# A nanobody against a Citrobacter CENP-V/GFA domain protein

The starting design is a 115-residue nanobody that lays its CDR3 loop along a strand of the target, a CENP-V/GFA domain-containing protein from Citrobacter. Binding was never measured; every structure and outcome here is a computed prediction.

Target sequence: MWDHLIVSGNECLTEMTMSKVYTGGCLCGFIRFSAVAPKNPHTCSCSICQKHTGAYSVSWVEFDAQDVTWTGQGDKPAVWRSSDISSRAFCSHCGSSVGAIDDAPTVALLTGVFDEPQDEDLHAH

Starting design: QLQLVESGGGLVQAGGSMRLSCAASRNIEKDLVGWHRQAPGKQRELVAKILGDNTGYADSVKGRFTISRDNTKNTVYLQMNSLKVEDTAVYYCAAIDLRVKMMYWGQGTQVTVSS

Predicted starting complex, target first:
Amino acid sequence: MWDHLIVSGNECLTEMTMSKVYTGGCLCGFIRFSAVAPKNPHTCSCSICQKHTGAYSVSWVEFDAQDVTWTGQGDKPAVWRSSDISSRAFCSHCGSSVGAIDDAPTVALLTGVFDEPQDEDLHAH
Amino acid sequence: QLQLVESGGGLVQAGGSMRLSCAASRNIEKDLVGWHRQAPGKQRELVAKILGDNTGYADSVKGRFTISRDNTKNTVYLQMNSLKVEDTAVYYCAAIDLRVKMMYWGQGTQVTVSS
Repeated sequence: MWDHLIVSGNECLTEMTMSKVYTGGCLCGFIRFSAVAPKNPHTCSCSICQKHTGAYSVSWVEFDAQDVTWTGQGDKPAVWRSSDISSRAFCSHCGSSVGAIDDAPTVALLTGVFDEPQDEDLHAH
Repeated sequence: QLQLVESGGGLVQAGGSMRLSCAASRNIEKDLVGWHRQAPGKQRELVAKILGDNTGYADSVKGRFTISRDNTKNTVYLQMNSLKVEDTAVYYCAAIDLRVKMMYWGQGTQVTVSS
């Protein structure tokens, strides 16, 4: 639970808390997102990921669905049901692969669609 | 930097209503503002969010809770109706400033629903 602090220089009676937000979207900008609390960065070279993206291997980062907000004019991306438990997300305007939306409330986003794809928090090490 | 102050929490009987307020230190019309809650021993969960005219709600509160914004007061509200004991939690206001890519949190306000 949050602690309250007495003001001292740059402190105040109420503890201020900030956290980093990660943003991105498709090539054309129709699909945009903001996301917080990245989890489980990983790579995948399975046949579905290869066909979805056209790349031999791709990098993913996961988020709880409640931590992802679609902020672009296109709202939520288009999806195609790829398995019993997941759908592949893409922009219906430009075709960019964006992510995978699981039936369990997890969203995986391709690291290449982030505005700062080099961010250390988005990659497995 | 964005400061957020929640108010309006307290004790309420099940079936009752309560309105929470989140006062911001500047205009927040273009910010993604949300209400979150954390009950003892549970993870913090998003309850409602607003960006421009678009709103979203957790399934557990749909039809009972309404988020709204008054831009003249730089304030976001959470109207909570038909309250249940399971709504007991600390409620936090949070806002995402999309220009600087930072999420700011308030201090929280306790809501206790008694049976």

Residues are numbered sequentially along each chain, not by an antibody scheme. The backbones of binder Lys101, Met103 and Trp105 hydrogen-bond to those of target Val21, Ser19 and Thr17, respectively, like neighbouring strands in a sheet. Binder side chains fill in around this pairing: Ile96 meets target Val21, Lys101 lies over Val21 and Thr23, Met102 covers Met18 and Ser19, Met103 reaches Val36, Tyr104 rests on Met18, and Trp105 on Thr17.

At a second patch, binder Leu32 in CDR1 sits against target Thr69. In CDR2, Lys49 hydrogen-bonds to that threonine and Leu51 touches target Thr71, while framework Leu46 meets target Gln66. Each design below is made from, and compared with, the best so far, called the template.

Design 1. Leu32→Tyr + Tyr104→His leaves predicted affinity about level. Binder Tyr32 keeps the contact with target Thr69, extends to Thr71 and hydrogen-bonds to the backbone of Trp70, while His104 still rests on target Met18. Elsewhere, binder Arg44 and Lys49 gain salt bridges to target Asp67 and Asp75, respectively, but Lys101 loses its packing against target Val21. Extra contacts need not add up to a better design, and the template is unchanged.

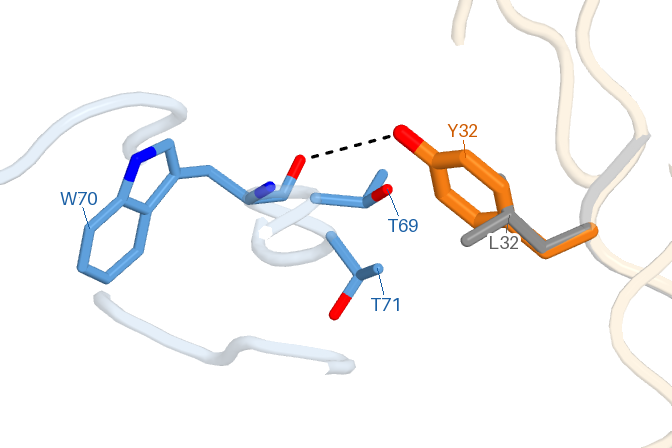
Leu32→Tyr, with the old binder laid onto the new pose, showing the old side chain in gray, the new in orange and target Thr69, Trp70 and Thr71 in blue. The close-ups each come from a single predicted structure, whose polar contacts are dashed; the text goes by what most predictions agree on, which may be fewer bonds.

Design 2. Versus the template, the Lys101→Gln + Met103→His variant is predicted to be a far weaker binder. Both positions belong to the backbone pairing, and their long side chains cover target Val21, Thr23 and Val36. Shorter or more polar replacements may cover the valines poorly, but the variant cannot be placed reliably and neither swap can be singled out.

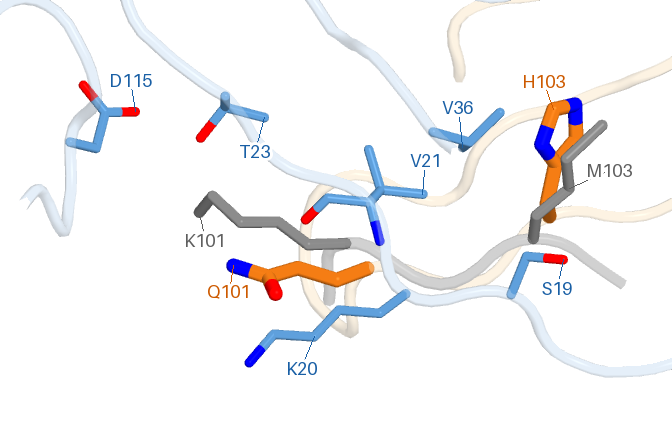
Lys101→Gln + Met103→His, with target Ser19, Val21, Thr23 and Val36.

Design 3. If Tyr104→His is introduced alone, binding is expected to weaken. No dependable pose emerges, but the smaller, more polar ring is plausibly a poorer partner for target Met18. Since design 1 holds level with this same swap, its Leu32→Tyr appears to make up the loss.

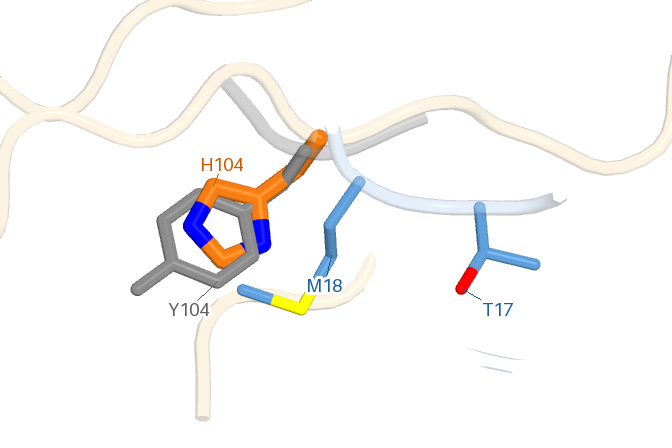
Tyr104→His beside target Thr17 and Met18.

Design 4. Leu32→Ser + Ile96→Trp seems to hurt predicted binding badly. In the template these residues lie against target Thr69 and Val21, respectively. Serine removes nonpolar surface, and tryptophan may be too bulky for its space. Either could be responsible, and the variant's position on the target is uncertain.

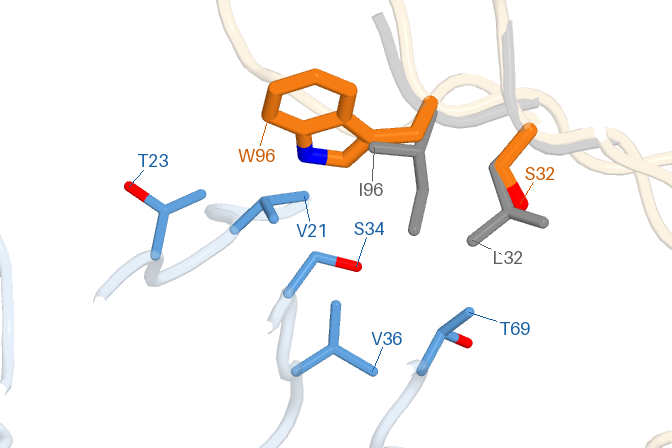
Leu32→Ser + Ile96→Trp laid onto the template's pose, with target Val21, Thr23, Ser34, Val36 and Thr69.

Design 5. Leu98→Pro + Tyr104→Arg yields a binder predicted to grip the target less firmly, with no clear pose. Binder Leu98 only grazes target Ser34, though proline could restrict the shape of CDR3. Arginine replaces the aromatic ring on target Met18 with a flexible, charged chain. The two effects cannot be separated here.

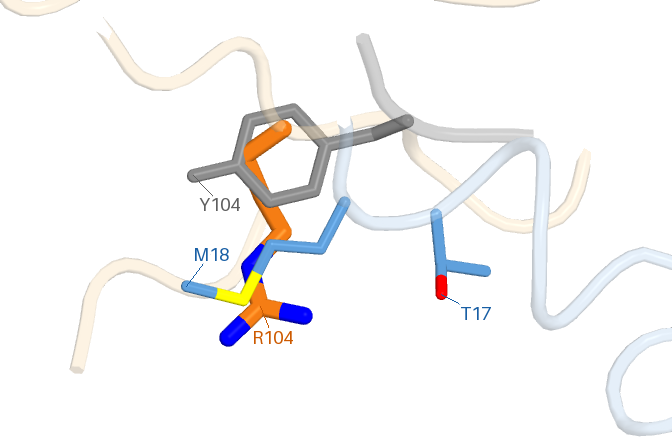
Tyr104→Arg beside target Thr17 and Met18.

Design 6. Met102→Ser renders the binder less potent in the prediction. The template's methionine spreads across target Met18 and Ser19. Serine is probably too short and polar to do likewise, although its own contacts are unresolved.

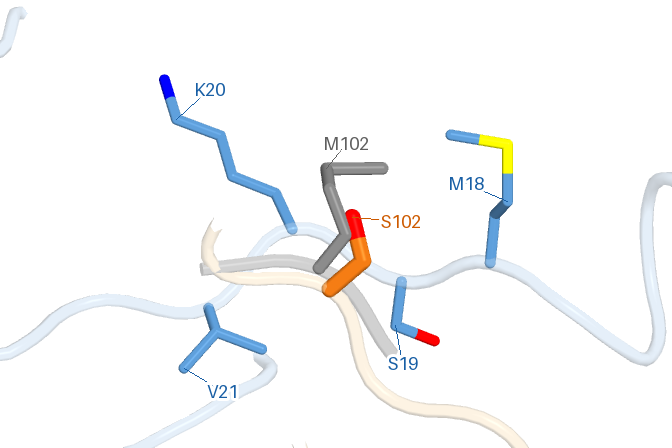
Met102→Ser, with target Met18, Ser19, Lys20 and Val21.

Design 7. Lys49→Asn sends predicted affinity down. The lysine donates a hydrogen bond to target Thr69 from the end of a long side chain. Asparagine is also a donor but may not reach, and there is no trustworthy pose in which to check.

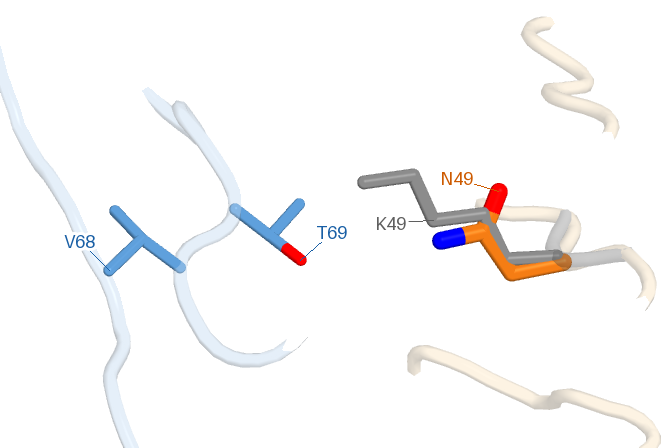
Lys49→Asn laid onto the template's pose, with target Val68 and Thr69.

Design 8. Against the template, the Lys101→Trp variant is modelled as much the weaker binder, and it finds no settled position. Lysine's slender chain lies over target Val21 and Thr23 while its backbone bonds to Val21. A broad, rigid ring may be unable to fit there without disturbing the pairing.

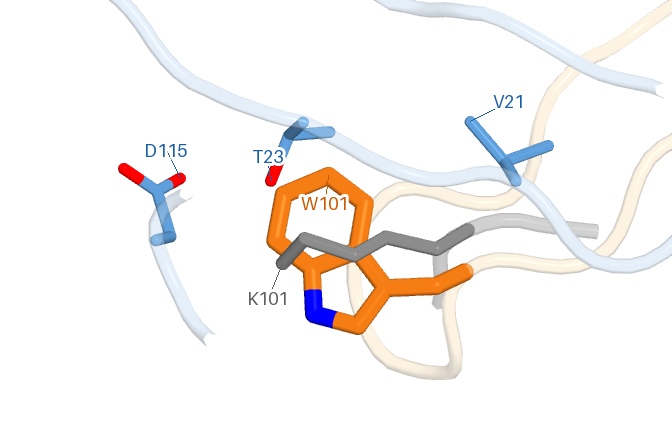
Lys101→Trp, with target Val21, Thr23 and Asp115.

Design 9. If Lys49→Leu is introduced, binding is predicted to weaken. A leucine side chain cannot hydrogen-bond to target Thr69, and the pose becomes uncertain. Read alongside design 7, this suggests that the position needs both length and a polar, perhaps charged, tip.

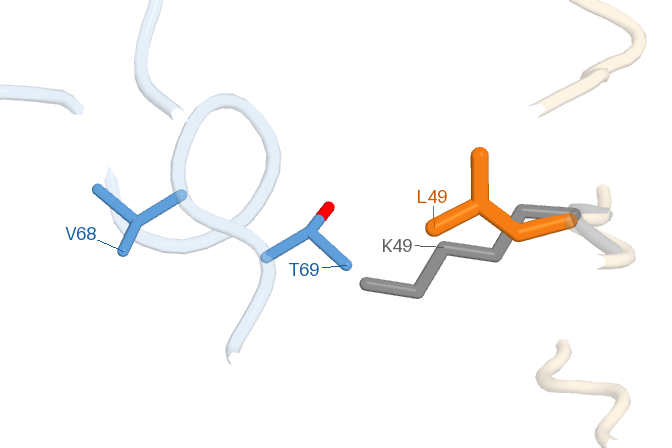
Lys49→Leu laid onto the template's pose, with target Val68 and Thr69.

Design 10. Leu51→Phe + Tyr104→Ile appears to harm computed binding. The original residues touch target Thr71 and Met18, respectively. Both replacements are hydrophobic, so that property alone seems insufficient at one or both sites. Without a reliable pose, the contacts cannot say more.

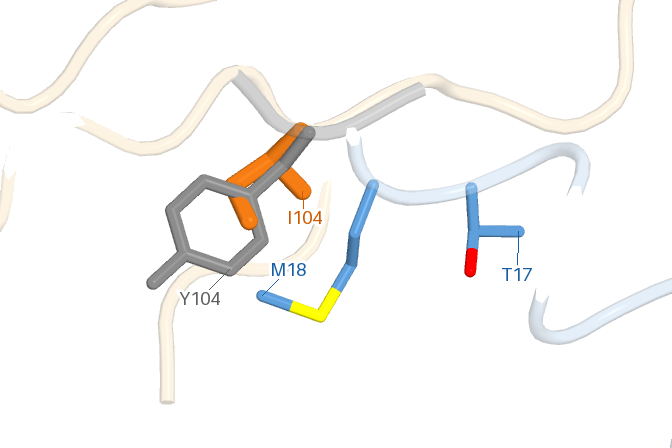
Tyr104→Ile beside target Thr17 and Met18.

Design 11. Tyr104→Ser gives a binder expected to hold the target less firmly than the template does. Its placement is unclear, but serine offers little to lay against target Met18. With histidine also falling short on its own, tyrosine's broad aromatic face is probably what matters. The starting design is still the template.

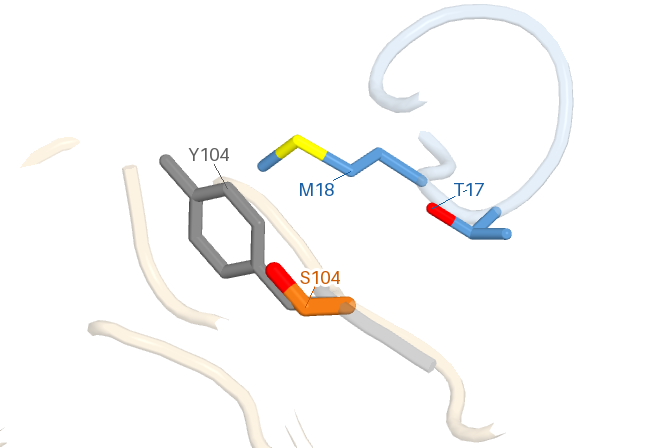
Tyr104→Ser beside target Thr17 and Met18.

Design 12. Asn54→Arg makes the binder far more potent in the prediction. The asparagine, in CDR2, has no lasting contact with the target. Arginine reaches across to hydrogen-bond with the backbone of target Thr71 and Gly72 and form a salt bridge with Asp75. A long side chain ending in a positive group rich in hydrogen-bond donors is a natural match for a loop offering backbone carbonyls and an acid, which likely explains the gain. This design becomes the template.

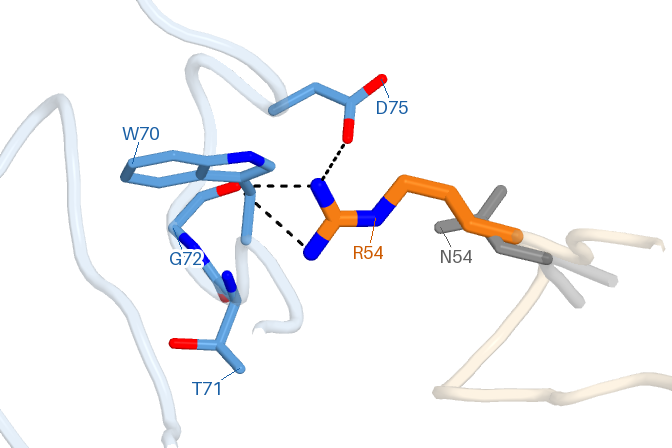
Asn54→Arg, with target Trp70, Thr71, Gly72 and Asp75.

Design 13. Lys49→Tyr + Lys101→Trp sends predicted affinity sharply down. In this template, binder Lys49 bonds to and leans on target Thr69, while Lys101 has a salt bridge to target Glu116 besides its strand contacts. The variant removes both charges and has no convincing pose. Design 8 suggests that the tryptophan could account for the drop, leaving the tyrosine's share unknown.

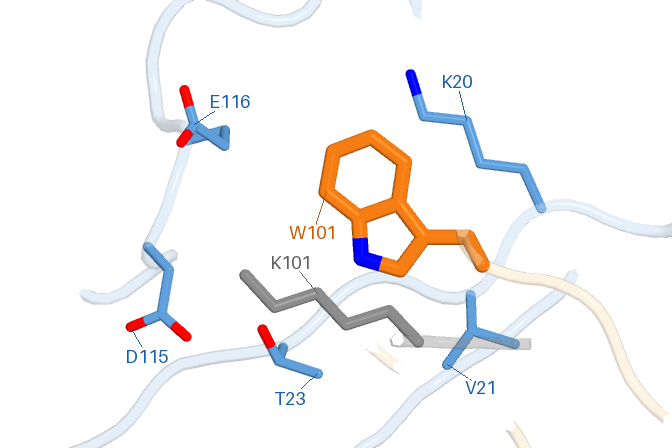
Lys101→Trp, with target Lys20, Val21, Thr23, Asp115 and Glu116.

Design 14. Compared with the template, Arg54→His + Met102→Val is predicted to be the weaker binder. His54 gives up arginine's bonds to the target loop and only brushes target Gln73. Val102 keeps target Met18 but loses Ser19. The pose shifts, with binder Leu32 and Leu46 losing contacts as Arg44 and Lys49 gain some. Both swaps shorten a side chain at the interface, and either may contribute.

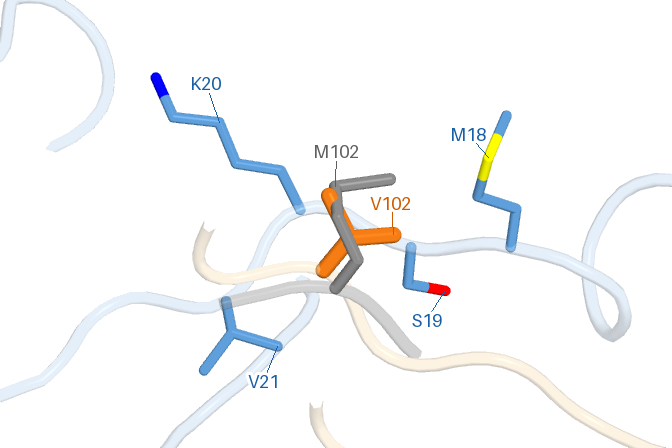
Met102→Val, with target Met18, Ser19, Lys20 and Val21.

Design 15. If Leu51→Asn + Leu98→Phe is introduced, binding is expected to improve. Local contacts do not explain why: Asn51 only skims target Thr71, where leucine rested, and Phe98 remains marginal, near target Ser34 and Thr71. The benefit may come from a shift in pose. Binder Leu32 now reaches target Thr71, Arg44 takes over from Leu46 at target Gln66, and Lys49 gives up its hydrogen bond to target Thr69. Neither swap can be credited alone, and both join Arg54 in the new template.

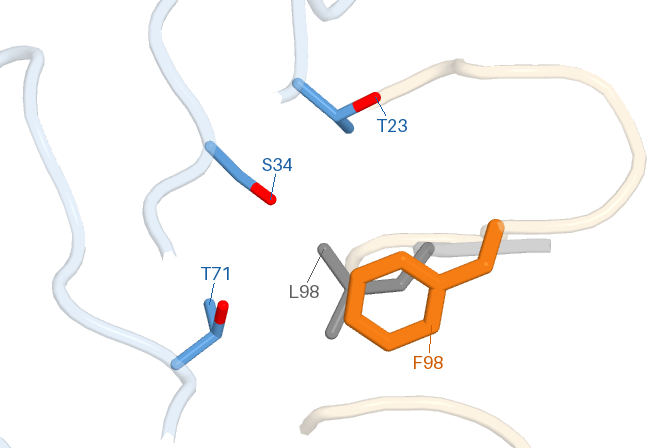
Leu98→Phe, with target Thr23, Ser34 and Thr71.

Design 16. Met102→Leu + Met103→Lys looks very damaging to predicted binding. Binder Met102 lies across target Met18, Ser19 and Lys20, whereas leucine loses Met18 and makes only glancing contact with the strand. Lys103 retains the backbone bond to target Ser19 and the contact with Val36, but brings a charge near that nonpolar residue. Lost packing, a poorly placed charge or both could be the cause.

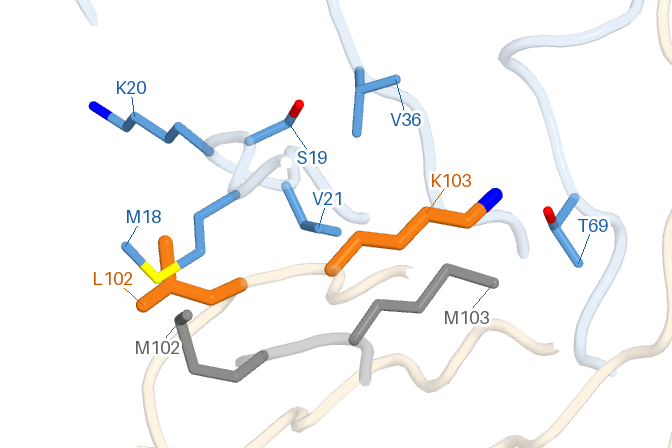
Met102→Leu + Met103→Lys, with target Met18, Ser19, Lys20, Val21 and Val36.

Design 17. Arg54→Leu + Lys101→Arg yields a binder modelled to grip far less firmly. It also sits differently. Binder position 54 moves from target Gln73 to Ala65 and Gln66, and the backbone of position 101 pairs with target Ser19 instead of Val21. Arg101 still contacts Val21, but the strand pairing has slipped out of register. This pair alone cannot show which swap is responsible.

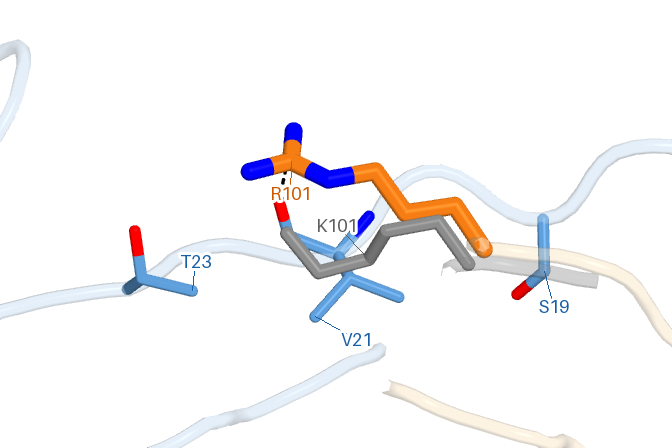
Lys101→Arg, with the old binder laid onto the new pose, beside target Ser19, Val21 and Thr23.

Design 18. Met103→Leu leaves the binder's predicted potency about the same. Like methionine, leucine bonds through its backbone to target Ser19 and nestles against Val36. A nonpolar side chain of similar size seems to be enough here. With no gain, the template keeps Met103.

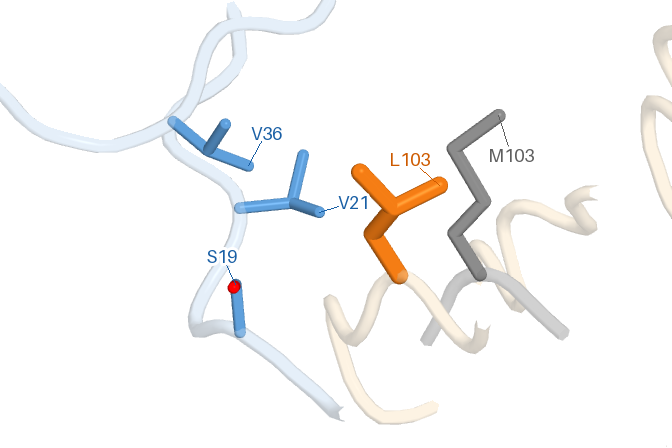
Met103→Leu, with target Ser19, Val21 and Val36.

Design 19. Arg54→Leu alone lowers predicted affinity steeply. The binder again takes a different pose, with Leu54 against target Ala65 and Gln66, whereas arginine lay on Gln73. This swap is therefore enough to produce a loss like that of design 17. Leucine probably suits the polar loop poorly and may favor another resting place.

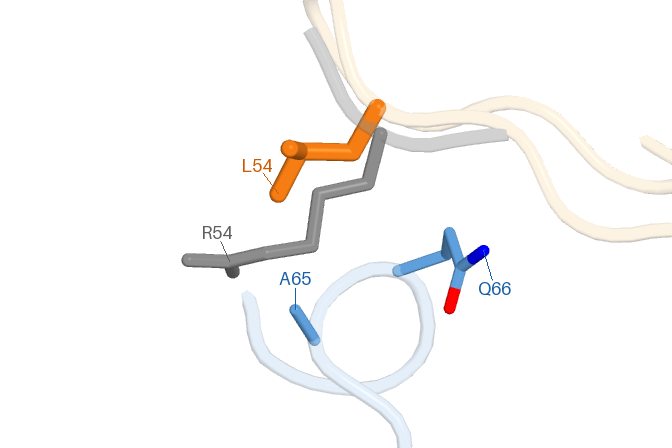
Arg54→Leu, with the old binder laid onto the new pose, beside target Ala65 and Gln66.

The best overall is design 15, which carries Leu51→Asn + Asn54→Arg + Leu98→Phe. It is predicted to bind far better than the starting design, and its interface is modelled with confidence.

Final design: QLQLVESGGGLVQAGGSMRLSCAASRNIEKDLVGWHRQAPGKQRELVAKINGDRTGYADSVKGRFTISRDNTKNTVYLQMNSLKVEDTAVYYCAAIDFRVKMMYWGQGTQVTVSS

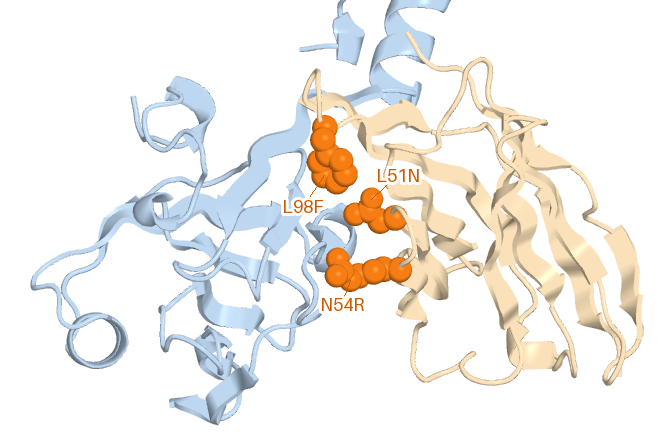
The whole final complex, with the target in pale blue, the binder in pale orange and the side chains that differ from the start as orange spheres.

The predictions favor a binder that pairs its backbone at positions 101, 103 and 105 with target Val21, Ser19 and Thr17 and covers that strand with well-fitted side chains. They prefer slender lysine at 101, methionine at 102 and tyrosine at 104, the last two sharing target Met18. Position 103 accepts methionine or leucine against target Val36. Nearby, binder Ile96 and Leu32 supply nonpolar contact with target Val21, Thr69 and Thr71, and tyrosine also appears acceptable at 32.

Around target residues 66 to 75, the predictions favor long, positively charged side chains. Arginine at binder position 54 gives the clearest single gain, although its contacts depend on the pose. In the final design it rests on target Gln73, while binder Lys49 holds the salt bridge to target Asp75 and bonds to the backbone of Trp70. Framework Arg44 engages target Gln66 and Asp67. Binder Asn51 and Phe98 are supported only as a pair.

The predictions argue against tryptophan at binder position 101, serine at 102, smaller polar residues at 104, shorter uncharged residues at 49 and leucine at 54. Histidine or lysine at 103, serine at 32 and tryptophan at 96 also warrant caution, though each appears only alongside another swap.